# Shaping a minibinder for a DUF370 domain-containing protein

How does a small protein cover a surface that mixes oily side chains, exposed backbone and charge? Nonpolar groups gain from being buried, while polar groups need new partners for the water they lose. This site, on a DUF370 domain-containing protein from Clostridia, poses both problems to a 66-residue minibinder.

Target sequence: MALSEKYTSNWSYMYVHIGSDISVPAHWIIGIFDCDQITLSKESVRFIAEAEASNRLNWLTNRVPRSVVVTMDRVYFTPVTTATLRARCYGAKR

Starting binder sequence: PISLKEAFKKMLEAALEFYKNNPGKFKEEKEIIDKDGVKKIFLELKKREEDRKRAIKFIEEMLKEL

The two are predicted to dock like this:
């Protein structure tokens, strides 16, 4: 059997891995942003610092993020691409 | 290109409009590429009315803080 471990395990957990050691319930995800068109400016750095102080933003990478994941209670900046996150969300649904 | 703060605000505004206008369960994702080329993907995998209201409240609170 070429795929003995099938994607059936995704139906059991209903969680999406969004980077680092963080997984969130799929239905908590409000939206996903692609970061490829976003410019990091002085204003952006200030925004990030202020938001981290409020505990509403979580950086899941120390490099330029590829996606922003917004949930019902916080925002994650992740190295995972929007395409990968989208695929994971549909895998969890199945 | 746009700043992270501006893109985040626009995403929150679009998400707010989406959730306010779509009560109940939508089974389909929505993919929007705005005029600045920023791709926004709104997922409605298993939305309950409670979860929709909670999302709206969170988004409104975030927009007030920006």
């Amino acid at each position: 059997m070429a795929l003995s471990e099938k994607y059936t395990s995704n139906w059991s957990y209903m969680y999406v891995h969004i980077g680092s050691d963080i997984s969130v319930p799929a239905h908590w995800i409000i939206g996903i942003f692609d970061c490829d068109q976003i410019t990091l400016s002085k204003e952006s750095v200030r925004f990030i610092a202020e938001a981290e102080a409020s505990n509403r933003l979580n950086w899941l990478t120390n490099r330029v993020p590829r996606s922003v994941v917004v949930t019902m209670d916080r925002v994650y900046f992740t190295p995972v691409t929007t395409a990968t996150l989208r695929a994971r969300c549909y895998g969890a649904k199945r | 290109p746009i700043s992270l703060k501006e893109a985040f605000k626009k995403m929150l505004e679009a998400a707010l409009e989406f959730y306010k206008n779509n009560p109940g369960k939508f089974k389909e994702e929505k993919e929007i590429i705005d005029k600045d080329g920023v791709k926004k993907i709104f997922l409605e995998l298993k939305k309950r009315e409670e979860d929709r209201k909670r999302a709206i409240k969170f988004i409104e609170e975030m927009l007030k803080e920006l």

All structures and binding changes here are computed predictions, not laboratory measurements.

At the start, the binder's first helix lies against the target's F33, I38 and F47, its second strand pairs with the backbone of target I32 and D34, and its second helix covers target I30 and M72. Each variant applies one or more swaps to the running best, initially the starting binder, and is compared with it. Swaps always name binder residues.

## 1. I41N

Q: Is I41N harmful or helpful?

A: Very harmful, by prediction. In the binder's second strand, I41 makes a backbone hydrogen bond with target I32 and rests against target R86. With asparagine, no reliable bound arrangement emerges. Isoleucine favors strands and offers a nonpolar surface, so the polar replacement may weaken both pairing and packing.

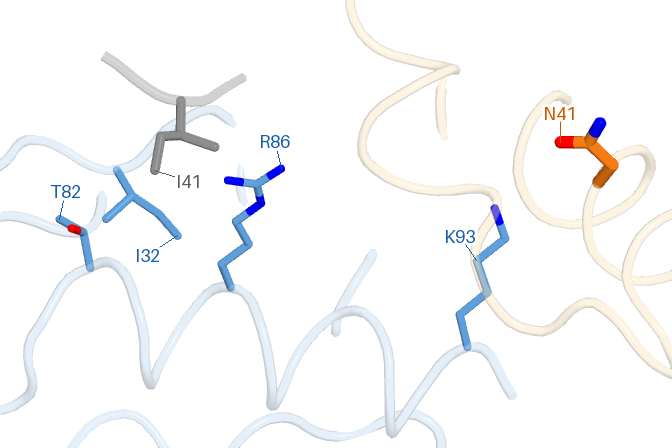
I41N laid onto the earlier pose, with the old side chain gray, the new one orange, and target I32, T82, R86 and K93 blue. These views use one predicted model apiece and draw its polar contacts as dashes; the discussion ignores those that don't recur across predictions.

## 2. P1M+K5Y+F42N+E65Q

Q: Which tag fits P1M+K5Y+F42N+E65Q: better, worse or tie?

A: Worse, by a wide predicted margin. Binder K5, in the first helix, leans on target F47. Binder P1 only grazes target Q37 and T39, as F42 does target I30 and G31, and E65 target R56. The variant cannot be placed with confidence. Losing a strand's phenylalanine might unsettle the binder's fold, but no swap is isolated.

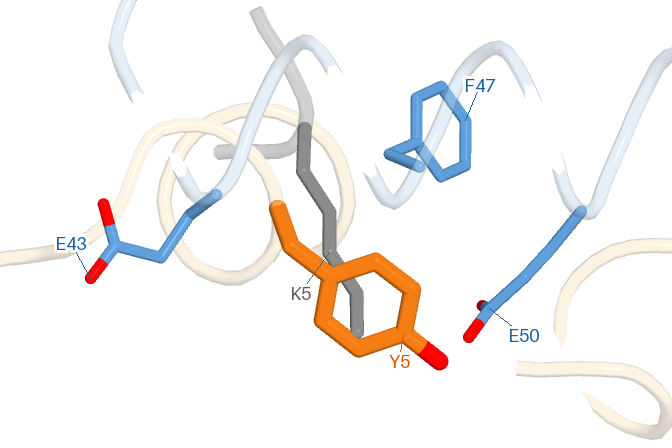
K5Y laid onto the earlier pose, near target E43, F47 and E50.

## 3. M11F

Q: Claim: M11F binds better than the running best. Agree or disagree?

A: Agree, it is predicted to bind better. In the binder's first helix, M11 touches target F33 and V70. Phenylalanine keeps both and adds target G31, suggesting that a broad, rigid ring covers these strands more fully. Elsewhere, binder F58 trades target R74 for I30, and binder M62 leaves target R56. M11F is carried forward in the new running best.

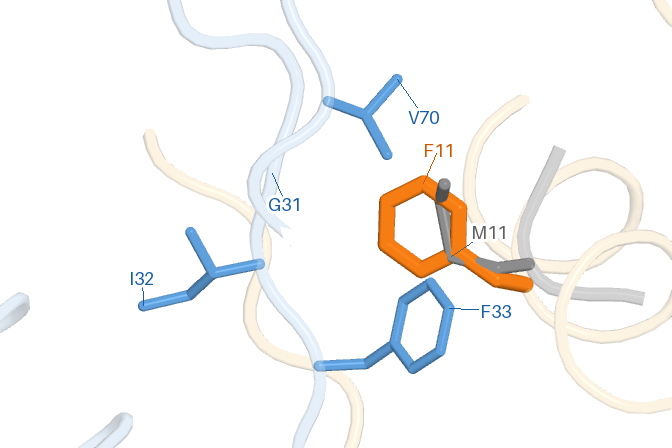
M11F beside target G31, I32, F33 and V70.

## 4. D51G

Q: After D51G, does binding to the target go down?

A: Yes, predicted binding drops steeply. Binder D51 sits early in the second helix, against target M72, and the glycine variant finds no convincing fit. Glycine removes the side chain and loosens helices, either of which could explain the loss.

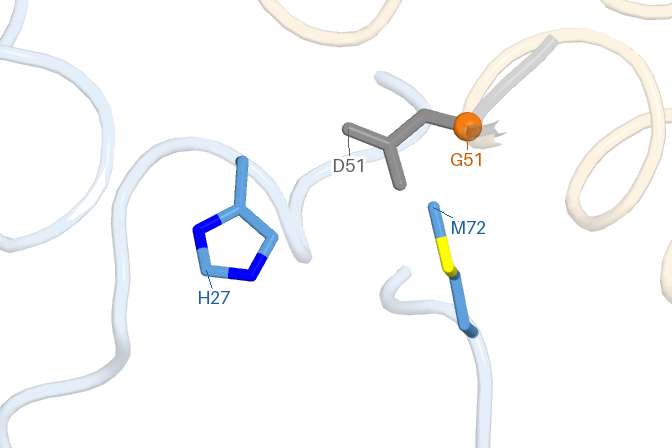
D51G laid onto the earlier pose, near target H27 and M72.

## 5. F8Y

Q: Does F8Y improve binding to the target?

A: No, it is computed to be roughly neutral. Binder F8, in the first helix, nestles among target F33, F47, V70 and V75. Tyrosine keeps all but V70, while binder I2 picks up target I38. The ring seems to do much the same job with an added hydroxyl. The running best keeps F8.

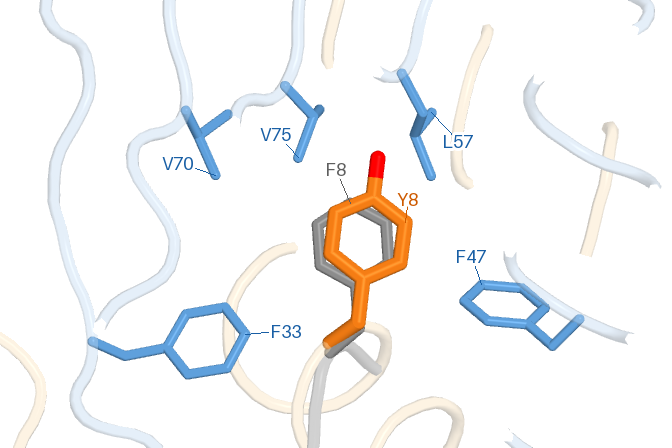
F8Y among target F33, F47, L57, V70 and V75.

## 6. V38N+I41T+L45D+K47R

Q: Is V38N+I41T+L45D+K47R likely to hurt the interaction?

A: Yes, it is expected to hurt badly. In the binder's second strand, V38 brushes target F33, D34 and Q37, and I41 pairs with and presses on target I32. In the following loop, L45 meets target A26 and K93, and K47 meets target W11. No dependable complex results after the swaps. Making three nonpolar residues polar or charged is a plausible cause, though their shares are unknown.

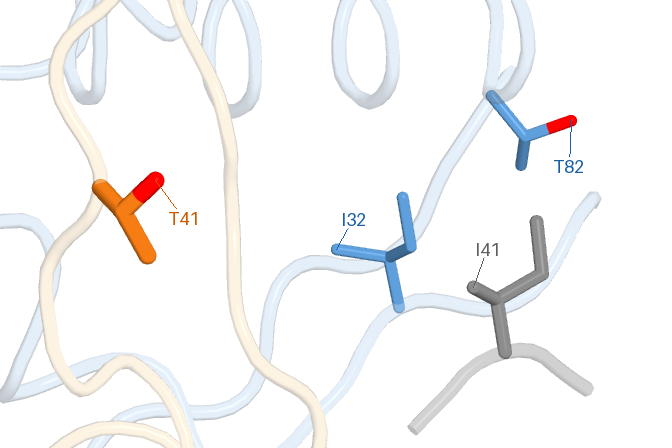
I41T laid onto the earlier pose, near target I32 and T82.

## 7. K5W+F11L+L45D+R48M

Q: Is K5W+F11L+L45D+R48M harmful or helpful?

A: Severely harmful, as modelled. Beforehand, binder K5 touches target F47, binder F11 covers target G31, F33 and V70, and binder L45 meets target A26 and K93. The binder's R48 loop residue skims target H27. Afterward, the binder's placement is uncertain. Losing the ring at 11 and putting a charge at 45 could both cost packing, but neither is tested alone.

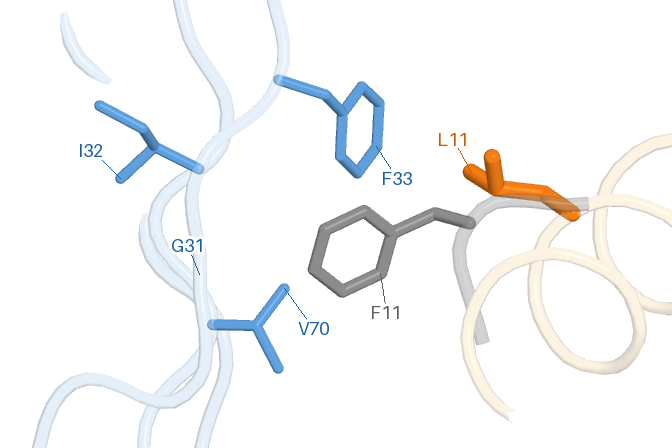
F11L laid onto the earlier pose, near target G31, I32, F33 and V70.

## 8. D36H

Q: Is the D36H variant better, worse or tied?

A: Far worse in the prediction. Binder D36, in the loop between the strands, has only a glancing contact with target Q37, yet histidine leaves no trustworthy bound structure. The contacts do not explain this. Aspartate often stabilizes turns, so its role may lie in the binder's own shape.

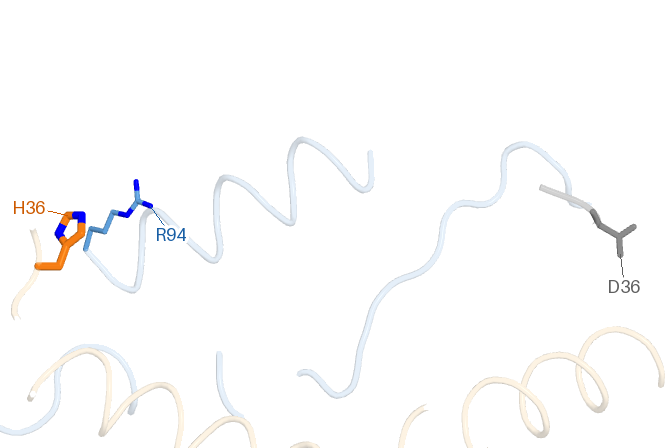
D36H laid onto the earlier pose, with target R94.

## 9. F8I

Q: Claim: F8I makes a better binder than the running best. Agree or disagree?

A: Disagree; predicted binding is much worse. Binder F8 reaches target F33, F47, V70 and V75, whereas isoleucine reaches target F47 and F77. Binder L4 also loses target F47, and new second-helix contacts with target R56 and R74 do not compensate. Isoleucine branches close to the backbone and probably has the wrong shape for this pocket.

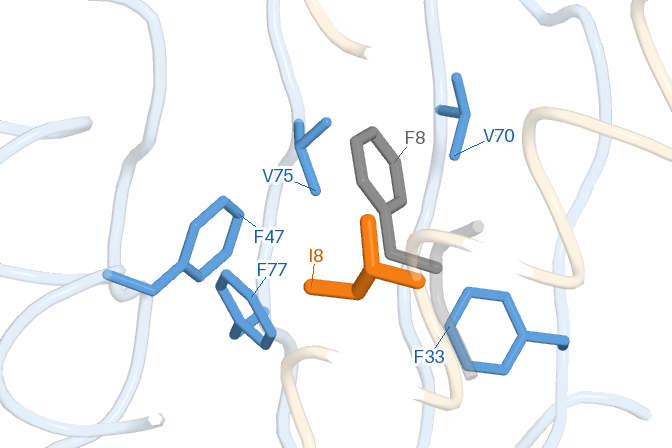
F8I among target F33, F47, V70, V75 and F77.

## 10. P1T+A7Y+Y19E+D36N

Q: Does binding fall after P1T+A7Y+Y19E+D36N?

A: Yes, computed binding falls sharply. In the binder's first helix, A7 sits against target I38, and Y19 both touches target I30 and hydrogen-bonds to its backbone. Binder P1 and D36 lightly brush target Q37. The variant has no well-defined position on the target. Crowding at 7 or charge at 19 might be responsible, but the effects cannot be separated.

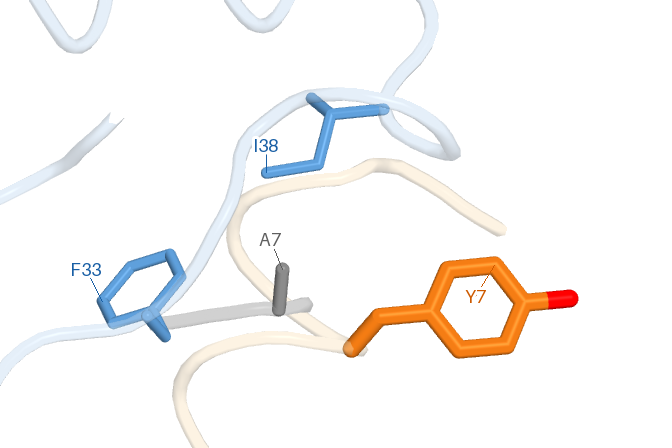
A7Y laid onto the earlier pose, near target F33 and I38.

## 11. F8S

Q: Does F8S improve binding?

A: No, it makes predicted binding far worse. Serine replaces the binder ring lodged among target F33, F47, V70 and V75, and no credible complex remains. A small polar side chain presumably leaves this oily pocket unfilled.

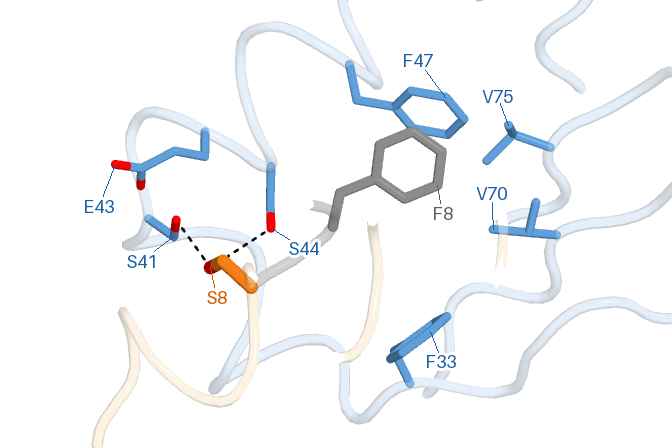
F8S with target residues including F33, F47, V70 and V75.

## 12. K27G

Q: Is K27G likely to hurt the interaction with the target?

A: No, it is predicted to help. Binder K27, in a loop, scarcely reaches target K93, while glycine forms a backbone hydrogen bond to it. Removing a positive charge near another, or freeing the loop to bend, could explain the gain. Binder Y19 also gains a hydrogen bond to the backbone of target I29, and several packing contacts shift. K27G joins M11F in the running best.

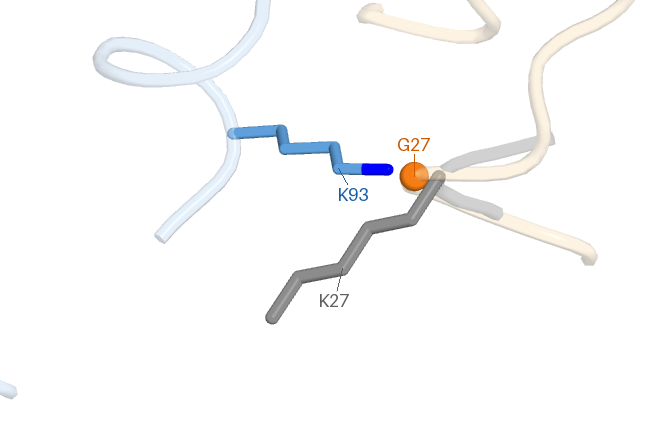
K27G beside target K93.

## 13. F8L

Q: Is F8L harmful or helpful?

A: Harmful, according to the prediction. Leucine at binder position 8 retains target F33, F47 and V75 but misses V70. Among other shifts, binder L4 loses target F33 and its backbone hydrogen bond to target S44. Leucine appears to suit the pocket's chemistry while filling it less fully than a ring. The running best is unchanged.

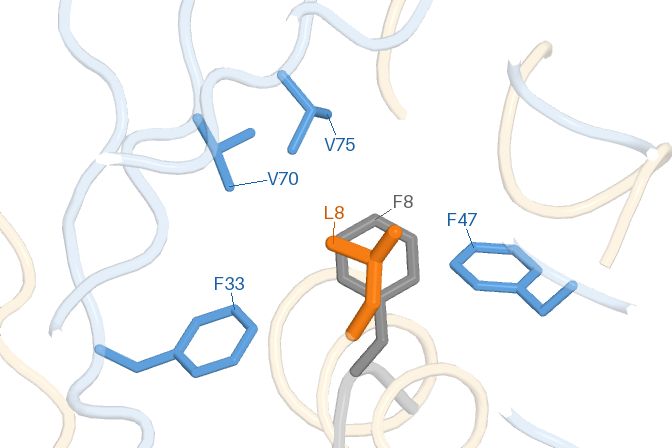
F8L among target F33, F47, V70 and V75.

## 14. L43P

Q: Which tag fits L43P: better, worse or tie?

A: Worse, with a large predicted loss. Binder L43, just past the second strand, rests on target C89, and the proline variant cannot be positioned reliably. Proline restricts the backbone and lacks an amide hydrogen, which this loop, with its present neighbors, may not accommodate.

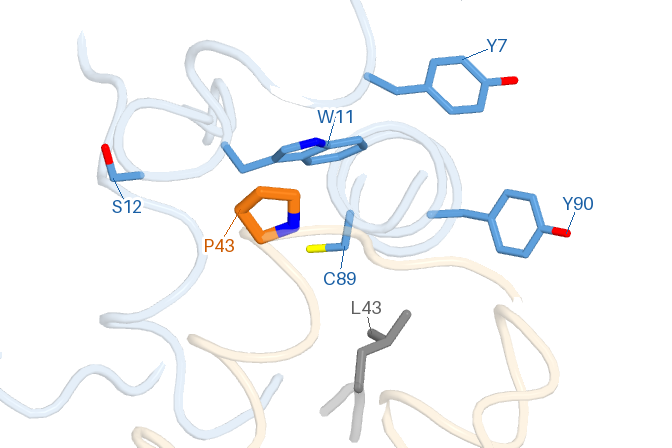
L43P laid onto the earlier pose, with target Y7, W11, S12, C89 and Y90.

## 15. E29D

Q: Claim: E29D binds better than the running best. Agree or disagree?

A: Disagree; it is modelled to bind worse. From a binder loop, E29 forms salt bridges with target R86 and K93 and lies against target Y90. Aspartate keeps only the K93 bridge, and a new one from binder E44 to that same lysine does not rescue it. The charge is unchanged, so shorter reach is the likely problem.

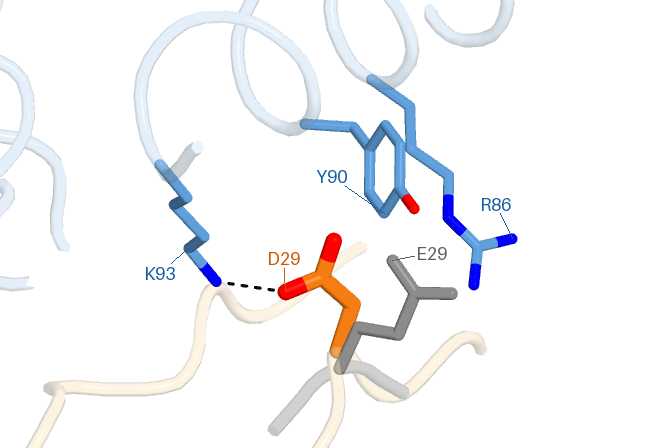
E29D near target R86, Y90 and K93.

## 16. P1Q+I2N+K5N+G27Q

Q: After P1Q+I2N+K5N+G27Q, does binding go down?

A: Yes, predicted binding goes down a long way. At the binder's tip, P1 touches target T39, while I2 pairs with the backbone of target Q37 and T39 and contacts target I38. Binder K5 lies on target F47, and binder G27 hydrogen-bonds to target K93. The variant yields no clear binding mode, perhaps through lost nonpolar surface together with an altered loop.

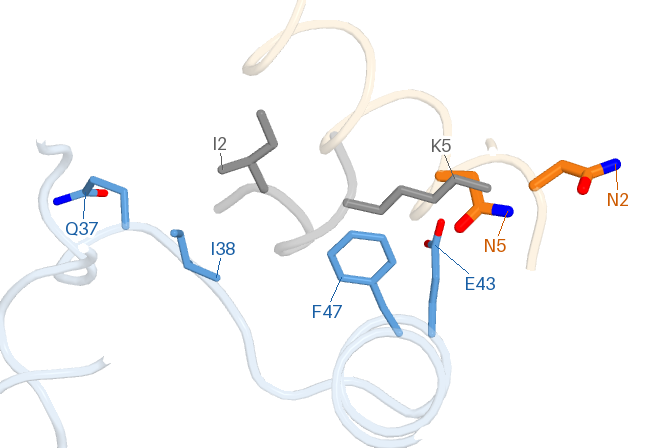
I2N and K5N laid onto the earlier pose, near target Q37, I38, E43 and F47.

## 17. F8L+L43P+E44G+K46I

Q: Does F8L+L43P+E44G+K46I improve binding to the target?

A: Yes, predicted binding improves, and all four swaps enter the running best. In the binder's loop, K46 gives up contact with target H27 and hydrogen bonds to the backbone of target H27 and I29; isoleucine instead lies on target I29 and I30, keeping M72. Binder P43 keeps target C89, adding target I29 and a backbone hydrogen bond to target K93. Binder G44 grazes that lysine, where glutamate had no steady partner. Binder L8 holds target F33 and V75 but loses F47 and V70.

F8L and L43P are each unfavorable alone, so context matters. Glycine may let the loop accommodate proline while isoleucine adds nonpolar packing, but no single swap can take the credit.

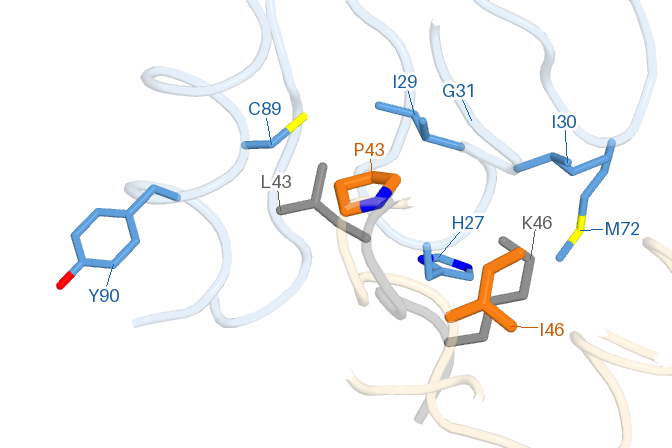
K46I and L43P with target residues including H27, I29, I30, M72 and C89.

## 18. K40A

Q: Is K40A likely to hurt the interaction?

A: Yes, it is expected to hurt. At position 40 in the binder's second strand, lysine and alanine both merely skim target I32 and F33, so local contacts explain little. Elsewhere, binder L4 loses target W59, and binder E29 loses its salt bridge to target K93. Alanine may support the strand less well. The running best keeps K40.

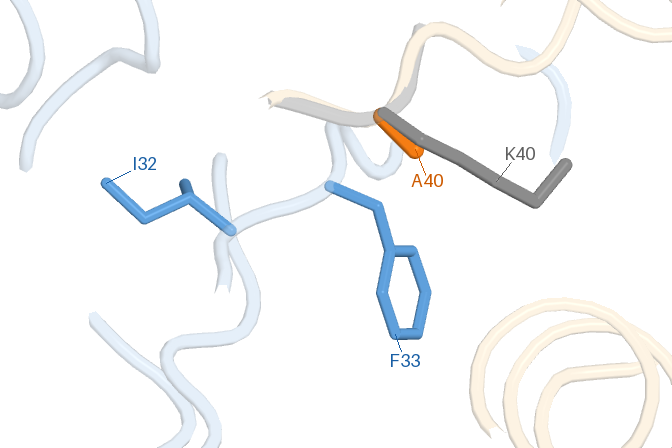
K40A beside target I32 and F33.

## 19. A7L+K40Y+I41W+P43W

Q: Is A7L+K40Y+I41W+P43W harmful or helpful?

A: Strongly harmful, by prediction. Binder positions 7 and 40 keep their partners, and binder W41 retains its strand pairing while adding target T82. Binder W43 keeps target C89 but trades target I29 and the K93 hydrogen bond for target I32 and R86. Binder I2, L4 and E29 lose target I38, W59 and K93, respectively. The combined bulk may push the binder out of its fit, and the swaps are not kept.

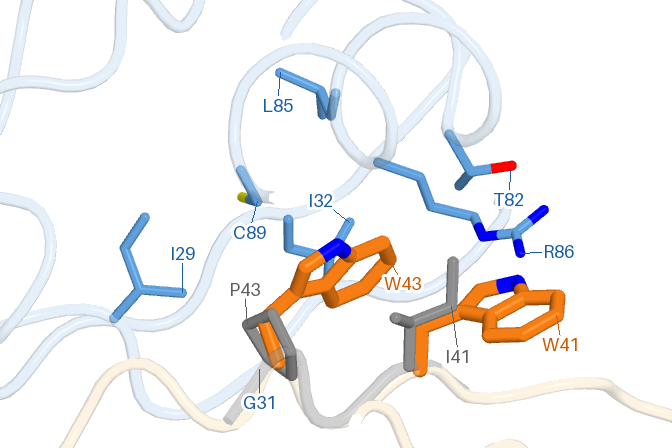
P43W and I41W with target residues including I29, I32, T82, R86 and C89.

## The final design

The best design overall is variant 17, which carries F8L+M11F+K27G+L43P+E44G+K46I relative to the start. It is predicted to bind far better than the starting binder, with a confidently modelled interface.

Final binder sequence: PISLKEALKKFLEAALEFYKNNPGKFGEEKEIIDKDGVKKIFPGLIKREEDRKRAIKFIEEMLKEL

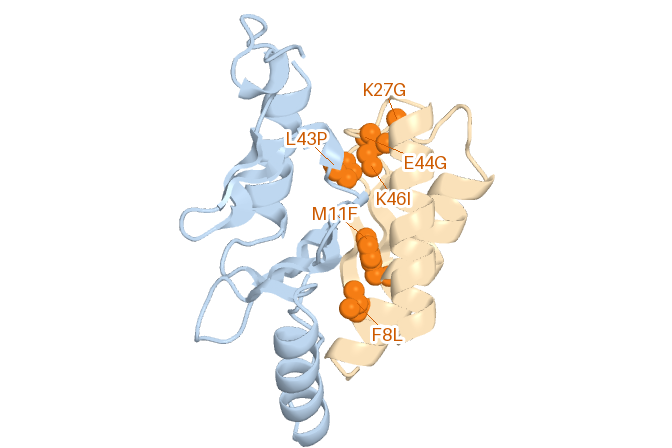
The whole final complex, with the target pale blue, the binder pale orange, and side chains that differ from the start as orange spheres.

## What this target wants from a binder

The predictions favor well-fitted nonpolar cover for target F33, I38, F47, V70 and V75, supplied largely by binder positions 4, 7, 8 and 11. Phenylalanine is preferred to methionine at 11. At 8, single swaps favor phenylalanine or tyrosine; leucine costs something alone but is tolerated in the final combination, while isoleucine and serine fare very poorly.

They also favor backbone pairing from binder K39 and I41 to target D34 and I32, with isoleucine kept at 41 and lysine at 40. The following binder loop does best with P43, G44, L45 and I46 as a set, laying nonpolar surface over target I29, I30, M72 and C89. Binder Y19 and the second helix, notably F58, extend that cover.

Around the edge, the favored design meets target R86 and K93 with the long acidic side chain of binder E29, and has glycine at binder position 27. The predictions argue against shortening E29, putting glycine at 51 or histidine at 36, making packing residues polar, and adding several bulky side chains at once.